The target is the DNA polymerase beta domain protein region from Natranaerobiales, possibly a single domain of the full protein.

Target sequence: MEVKKICEILSDYFSKEEKVACVYLFGSTVNDDVKKNNDIDVAILFEENCSSFNRFDKRLEYASKLEDIFQKEVDVVNLESCDLYFIRQVMLNNILVLEKNRDRRVSFEVKQRKLFFDMKHLYDRYYDQMLKRLERGEEDG

Starting minibinder sequence: MNEKIIDALIQAKRGLDKIMMKQGRKLKKTGKPELFEAVFKFYEEQKAILYFRVFKLDIEANQ

In silico complex, binder last:
Amino acid sequence: MEVKKICEILSDYFSKEEKVACVYLFGSTVNDDVKKNNDIDVAILFEENCSSFNRFDKRLEYASKLEDIFQKEVDVVNLESCDLYFIRQVMLNNILVLEKNRDRRVSFEVKQRKLFFDMKHLYDRYYDQMLKRLERGEEDG
Amino acid sequence: MNEKIIDALIQAKRGLDKIMMKQGRKLKKTGKPELFEAVFKFYEEQKAILYFRVFKLDIEANQ
């Protein structure tokens, strides 16, 4: 099934979902629209007023229904609950399938980009300090 | 953390999340929301604990 058709089906399916702010297609399917056996990876940005448990409940429903439609495994993630590095990977290589709430999407993406680079900067400094401890007494630095 | 540790953490968290989804789907069929809610809480806790443990081990391995 071609990626364009997958996006059309996802867009139609999620268009009625009030608590879904936007939908991304990610993973291997984005880069290879001719592979028939690839799992479909879907990232959901929920509306802020959707509780963590309701997001989980909806993910169970979406995965089940979409697997029936596509006749293959569908991984549905709550993007906002994911690790910062995973979110960054998704943001760097995705297809925005549906945008029902632009302000929510833009705010999320700006915030996650800032958080990722802030965390990376802190991690790099911490890692450099650890490396200097391992190298003390061996180099004049 | 170095890139290999970060990648392993990402994969472990994704693995736990997939197991959570499988168990949640089975328990949701029972029509008893407290059962799949318990699965949700358990695995969210395990994912949080995993990050702490990996970070702690990374610090200790570099001493």
């Amino acid at each position: 099934m071609e990626v364009k058709k997958i996006c059309e089906i996802l867009s139609d399916y999620f268009s009625k979902e009030e608590k879904v702010a936007c939908v991304y297609l990610f993973g291997s399917t984005v880069n290879d629209d001719v592979k028939k056996n690839n799992d479909i990876d879907v990232a959901i940005l929920f509306e802020e007023n959707c509780s963590s448990f309701n997001r989980f409940d909806k993910r169970l429903e979406y995965a089940s229904k979409l697997e029936d439609i596509f006749q293959k495994e569908v991984d549905v993630v709550n993007l906002e609950s994911c690790d910062l590095y995973f979110i960054r990977q998704v943001m760097l290589n995705n297809i925005l399938v549906l945008e029902k709430n632009r302000d929510r999407r833009v705010s999320f993406e700006v915030k996650q980009r800032k958080l990722f680079f802030d965390m990376k900067h802190l991690y790099d400094r911490y890692y450099d300090q650890m490396l200097k401890r391992l190298e003390r007494g061996e180099e004049d630095g | 953390m170095n890139e290999k540790i970060i990648d392993a953490l990402i994969q472990a968290k994704r693995g736990l999340d997939k197991i959570m989804m499988k168990q949640g789907r089975k328990l949701k069929k029972t029509g008893k929301p407290e059962l799949f809610e318990a699965v949700f809480k358990f695995y969210e806790e395990q994912k949080a604990i995993l990050y702490f443990r990996v970070f702690k081990l990374d610090i200790e391995a570099n001493q």

All structures and effects on binding described here are presumably sensible estimates from structure prediction, and none was measured.

Round 1 made the change Lys47Arg in the binder's second helix, and the design ranked far lower than the start. Lys47 had no consistent contact with the target, yet with arginine the binder could not be placed reliably. Both side chains are positive, and the contacts did not explain the loss.

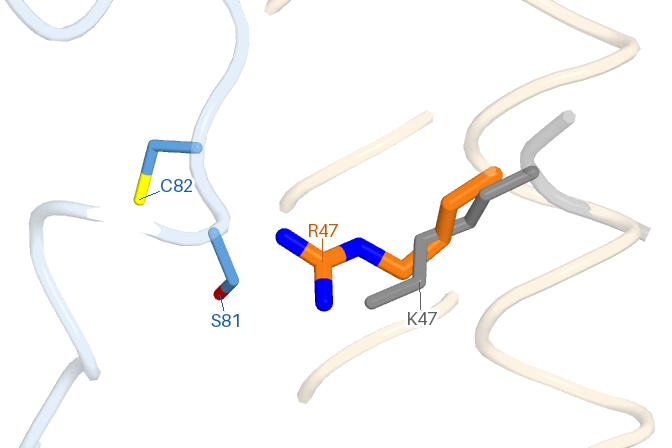
Lys47Arg near target Ser81 and Cys82, with the old side chain gray, the new one orange and target residues blue. Only one of the repeated predictions is pictured each time, with dashes for its possible hydrogen bonds; the text follows the consensus of the predictions, so the two can differ.

Round 2 tried Glu37Asp, also in the second helix, which the calculation strongly disfavored. Glu37 had rested against target Phe53, and the variant had no dependable bound arrangement. Aspartate keeps the charge but is a carbon shorter and less suited to helices, so reach or helix stability may have suffered.

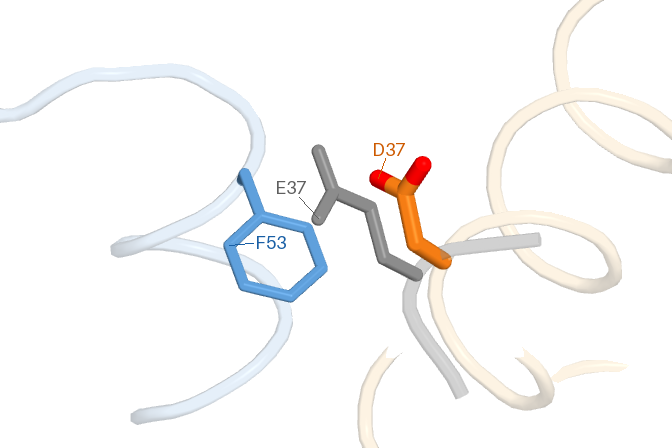
Glu37Asp beside target Phe53.

Round 3 combined Asp17Asn and Arg25His in the first helix, and predicted binding was much worse. Binder Asp17 had formed a salt bridge with target Arg59, despite lying near the like charge of target Asp75. Binder Arg25 had lain against target Leu60 and paired with Glu67. Both charges were removed together, so the uncertain placement that followed could not be assigned to either.

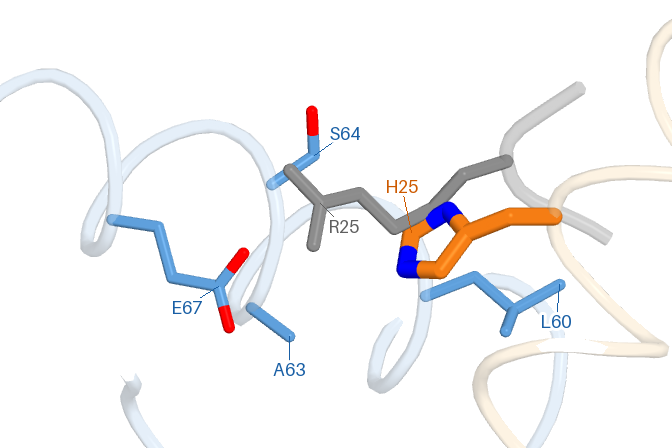
Arg25His with target Leu60, Ala63, Ser64 and Glu67.

In round 4, Phe36Leu in the second helix ranked higher and became the running best. The phenylalanine had touched target Phe53, Phe56 and Asp57, whereas leucine kept both rings and exchanged Asp57 for Leu60. A smaller aliphatic side chain probably fitted this hydrophobic patch more comfortably. Elsewhere, binder Arg25 gained contact with target Ala63 and a hydrogen bond to Ser64, and binder Phe55 met target Tyr123. Binder Lys28 lost its hydrogen bond to the backbone of target Asp57.

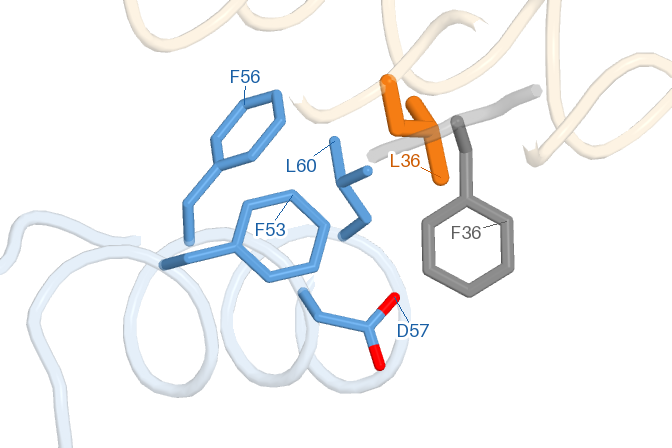
Phe36Leu among target Phe53, Phe56, Asp57 and Leu60.

Round 5 introduced Met21Gly in the first helix, and it ranked far below the running best. Methionine had stretched across target Phe56, Arg59 and Leu60, and without it the model found no convincing complex. Glycine offers no side chain and tends to loosen helices, so both packing and fold may have been harmed.

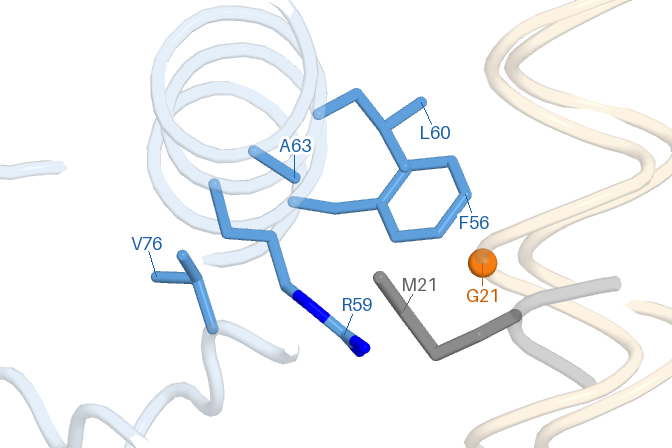
Met21Gly facing target Phe56, Arg59, Leu60, Ala63 and Val76.

Round 6 paired Gln23Leu in the first helix with Glu37Gln, and the design was predicted to bind worse. Binder position 23 made no lasting target contact either way, while Gln37 still leaned on target Phe53. Binder Met20 lost target Phe56, binder Tyr43 gained it, and binder Lys18 formed a salt bridge with target Asp39. These rearrangements did not show which change was responsible.

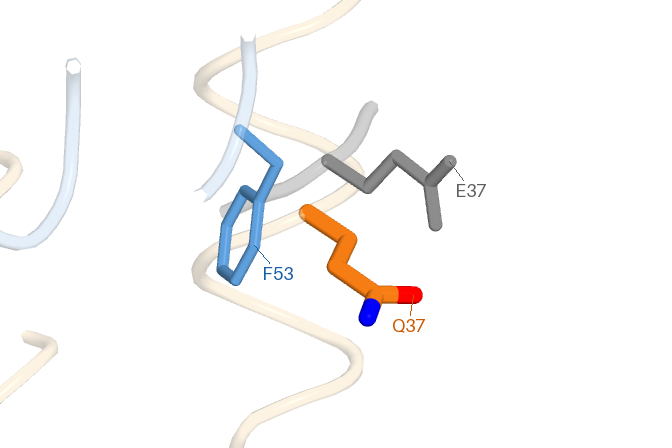
Glu37Gln next to target Phe53.

Round 7 tested Arg14Tyr in the first helix, which left the ranking about the same, and it was not kept. Arginine had made a salt bridge with target Asp75 and touched Phe86. Tyrosine instead lay against Asp75 and hydrogen-bonded to it, suggesting that a neutral donor could stand in for the charge.

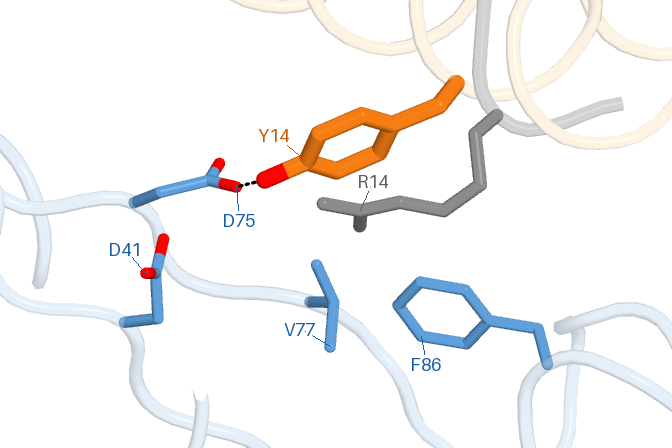
Arg14Tyr with target Asp41, Asp75, Val77 and Phe86.

The change in round 8, Asp17Trp, was heavily disfavored by the calculation. It removed the salt bridge to target Arg59, and the binder's position became uncertain. A bulky ring was probably a poor substitute between charged target residues. Both designs that gave up Asp17 had fared badly, consistent with a need for its negative charge.

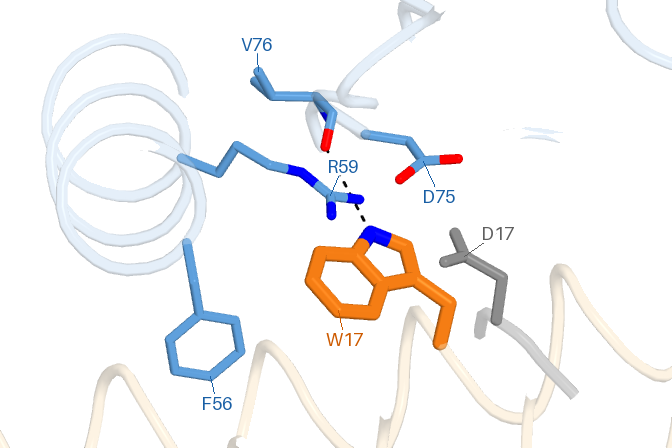
Asp17Trp near target Phe56, Arg59, Asp75 and Val76.

Round 9 made Glu37Gln alone, with essentially no effect on predicted binding, and it was not adopted. Glutamine met target Phe53 as glutamate had. Since the shorter aspartate had done poorly, length seemed to matter more than charge here. The loss in round 6 therefore pointed to Gln23Leu, alone or in that combination.

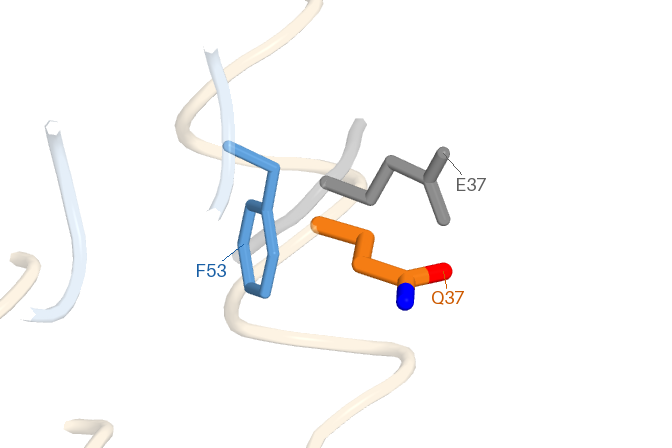
Glu37Gln against target Phe53.

Round 10 brought together Phe40Gln and Ile59Trp in the second helix. The pair ranked level with the running best, which stayed in place. Binder Phe40 had covered target Ser52, Phe53 and Phe56, while glutamine kept Phe56 and hydrogen-bonded to the side chain and backbone of Ser52. Binder Trp59 did not retain isoleucine's contact with target Met130. New polar bonds may have offset the lost packing.

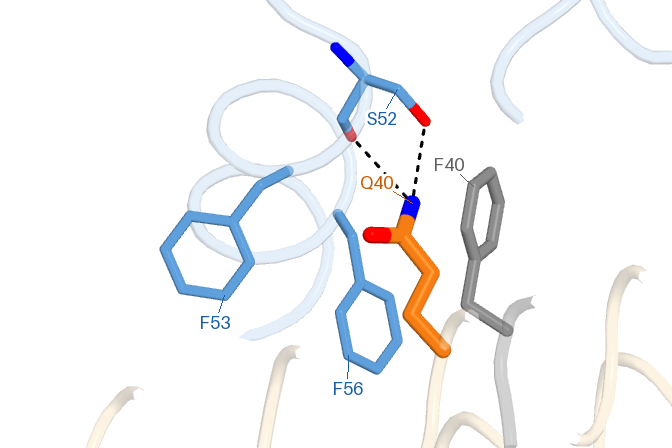
Phe40Gln with target Ser52, Phe53 and Phe56.

With Met21Glu, round 11 produced a design that ranked lower. Glutamate formed a salt bridge with target Arg59, but gave up methionine's hydrophobic packing and sat near the negative target Asp75. The binder shifted: its Ile6, Ile10 and Lys13 lost packing against target Tyr85, Phe86 and Asp83, respectively. New contacts, including a salt bridge from binder Arg14 to target Asp83, apparently did not compensate.

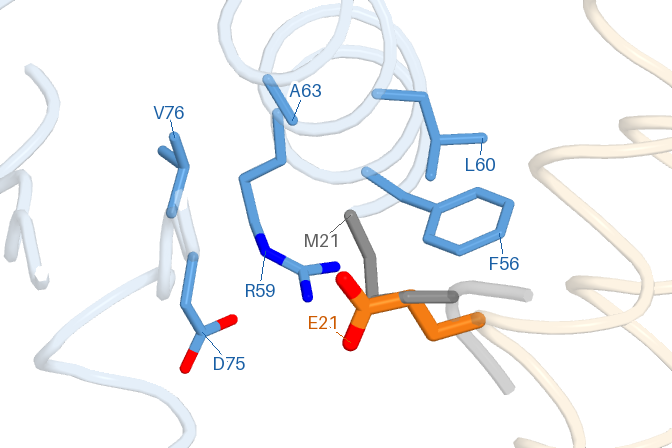
Met21Glu among target Phe56, Arg59, Leu60, Ala63, Asp75 and Val76.

Round 12 made Asn2Gln in the loop at the binder's amino terminus. The calculation was indifferent, and the change was dropped. Asparagine had only grazed target Tyr123 and Tyr127. The longer glutamine settled against Tyr123 while binder Phe55 lost that ring, perhaps an even trade.

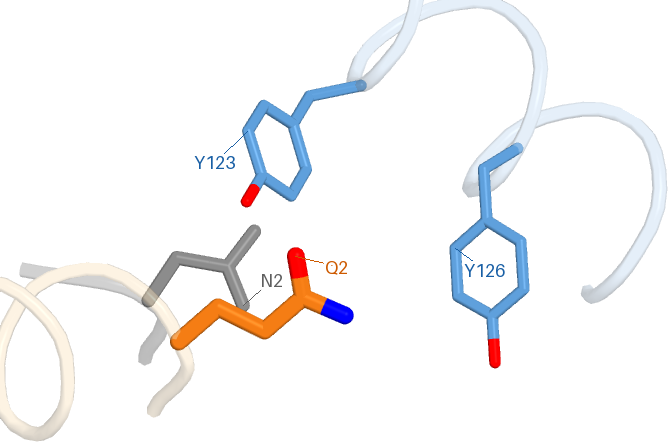
Asn2Gln near target Tyr123 and Tyr126, with the old binder superimposed on the new pose.

Round 13 tried Met21Thr, and the design was predicted to bind much worse. Threonine touched target Leu60 but no longer reached Phe56 or Arg59, and binder Phe55 lost target Tyr123. Together with the glycine and glutamate variants, this suggested that position 21 needed both length and hydrophobicity.

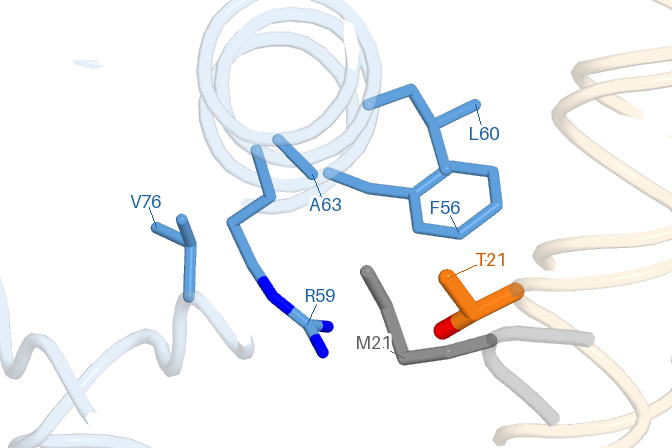
Met21Thr facing target Phe56, Arg59, Leu60, Ala63 and Val76.

Round 14 combined Asp7Met and Arg25Leu in the first helix. The calculation favored the pair, and both joined Phe36Leu in the running best. Binder position 7 had no stable target contact before or after. Leu25 kept packing against target Leu60 and Ser64, but gave up arginine's contact with Ala63, hydrogen bond to Ser64 and salt bridge to Glu67. Binder Phe55 also lost target Tyr123. Leucine may have suited the hydrophobic Leu60, and methionine forms helices more readily than aspartate, but neither change was tested alone.

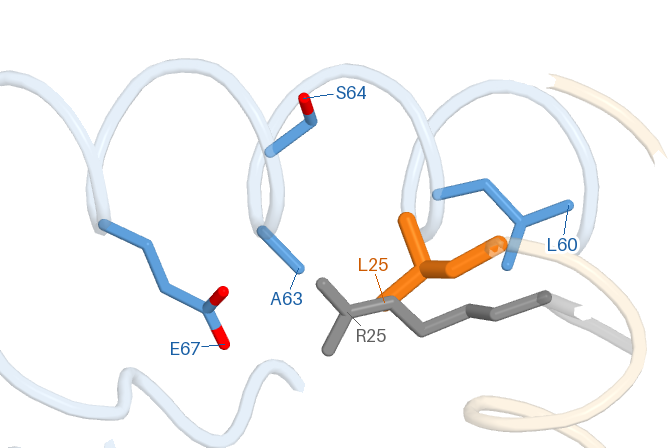
Arg25Leu with target Leu60, Ala63, Ser64 and Glu67.

In round 15, Ile6Phe in the first helix and Leu36Ala together ranked below the new running best. Binder Phe6 touched target Tyr85 and Tyr123, just as isoleucine had. Ala36 only brushed target Phe53 and Phe56 and lost Leu60, while binder Tyr51 gained a hydrogen bond to target Asp83. An underfilled patch at position 36 was a plausible cause, though Phe6 could have contributed.

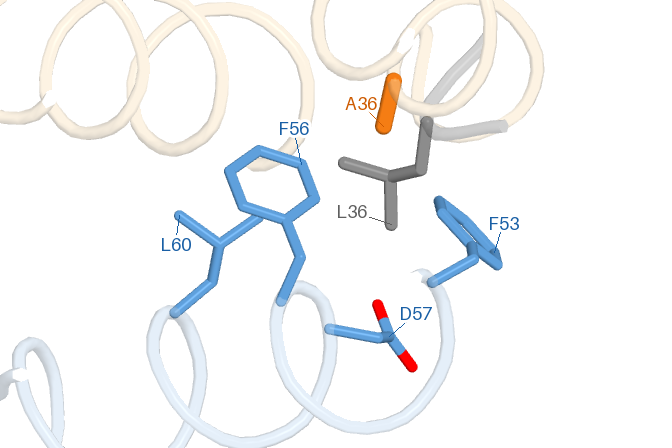
Leu36Ala among target Phe53, Phe56, Asp57 and Leu60.

Round 16 joined Glu3Ala, near the binder's amino terminus, with Phe40Leu. Predicted binding was about unchanged, and neither was carried forward. Ala3 lightly touched target Tyr126, where glutamate had made no regular contact. Leu40 kept target Phe53 and Phe56 but lost Ser52. As in round 10, an aromatic ring seemed dispensable at position 40.

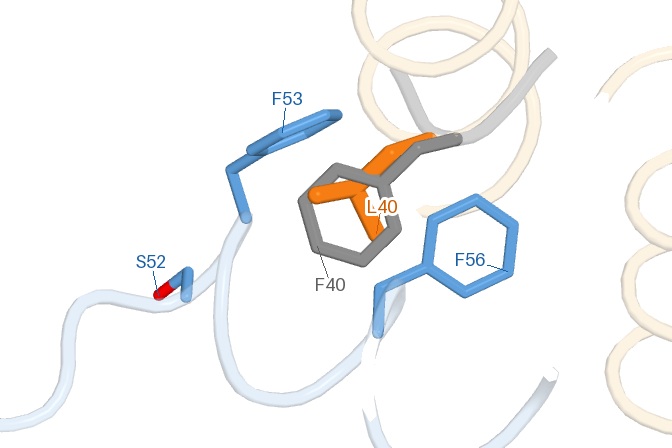
Phe40Leu beside target Ser52, Phe53 and Phe56.

Round 17 made Lys28Asn in the first helix along with Leu36Val, and the design ranked far lower. Binder Asn28 still touched target Leu60 but lacked lysine's salt bridge to Asp57. Binder Val36 kept target Phe53 and Phe56 but fell short of Leu60. Either loss could have mattered, and valine's weaker preference for helices may have added to the cost.

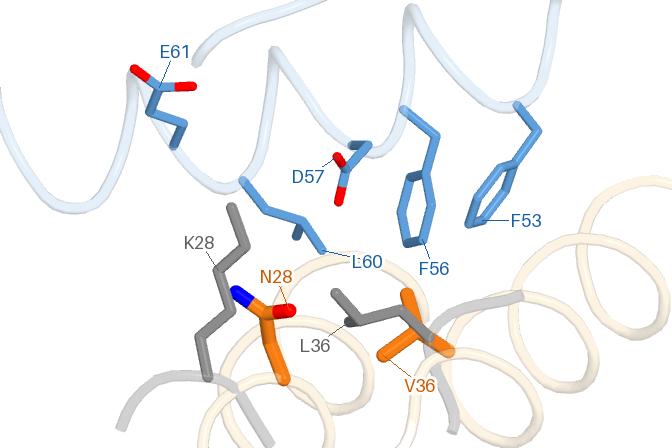
Leu36Val and Lys28Asn with target Phe53, Phe56, Asp57, Leu60 and Glu61.

Round 18 introduced Tyr51His in the second helix, which was predicted to bind better and entered the running best. Tyrosine had made no persistent target contact, and histidine only skimmed target Asp83. Elsewhere, binder Asn2 came to rest on target Tyr127. The smaller polar ring may have been easier to accommodate near the acid, but such light contacts did not fully explain the gain.

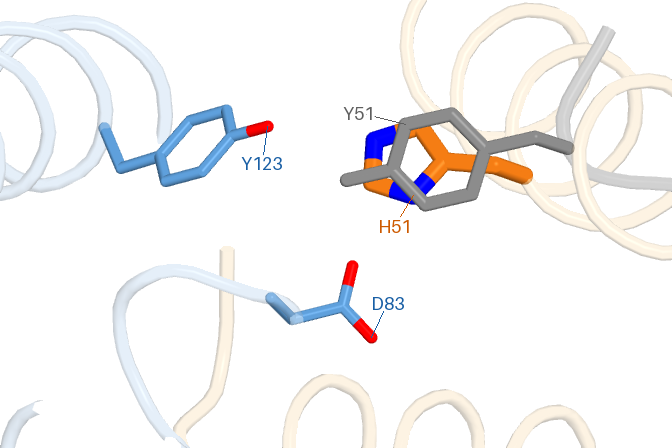
Tyr51His near target Asp83 and Tyr123.

Round 19 paired Met20Ala in the first helix with Glu37Gln. The design ranked about equal to the running best and did not replace it. Alanine kept only a faint touch of methionine's contact with target Phe56, and binder Gln37 stayed on target Phe53. Binder Leu36 lost target Phe56, and binder Asn62 lost target Tyr126. Met20 thus seemed much less important than its neighbor Met21.

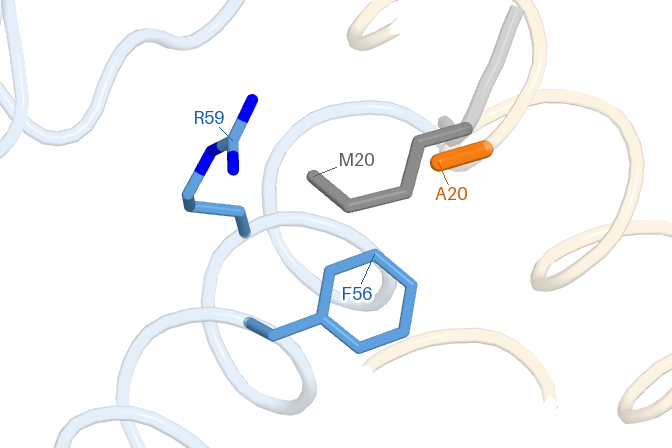
Met20Ala near target Phe56 and Arg59.

The overall best was the design from round 18, carrying Asp7Met, Arg25Leu, Phe36Leu and Tyr51His. It ranked far higher than the start, and its interface was predicted with confidence. In that complex, binder Met7 also lay against target Gln89.

Final sequence: MNEKIIMALIQAKRGLDKIMMKQGLKLKKTGKPELLEAVFKFYEEQKAILHFRVFKLDIEANQ

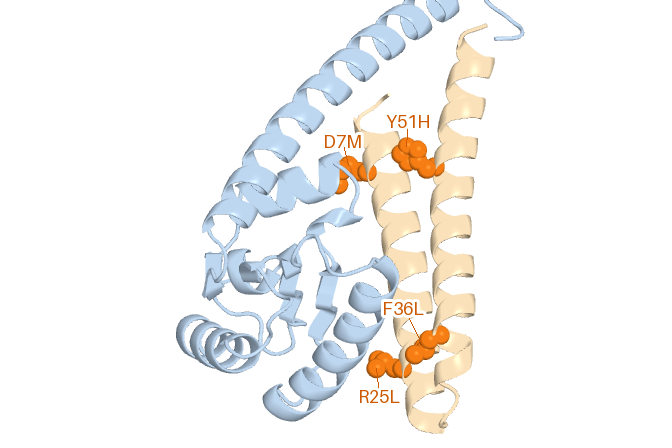
The whole final complex, with the target pale blue, the binder pale orange and side chains that differ from the start as orange spheres.

Overall, the predictions favored a binder that covered the target's hydrophobic patch of Phe53, Phe56 and Leu60 with well-sized side chains. That meant a long nonpolar methionine at binder position 21 and leucine at 36, with glutamate or glutamine at 37 to reach target Phe53. Leucine at 25 was favored together with methionine at 7, and histidine was preferred to tyrosine at 51.

Around the patch, the favored designs kept binder Asp17 opposite target Arg59 and binder Lys28 opposite target Asp57. Binder position 14 accepted arginine or tyrosine as a partner for target Asp75, and positions 20 and 40 appeared tolerant. Binder Ile6, Ile10 and Lys13 met the target's Asp83, Tyr85 and Phe86 region, and binder Asp58 and Asn62 met target Tyr126 and Met130, though none of these was changed alone.

The predictions argued against short or charged side chains at binder position 21, tryptophan at 17, aspartate at 37, arginine at 47 and, less certainly, leucine at 23 or anything smaller than leucine at 36.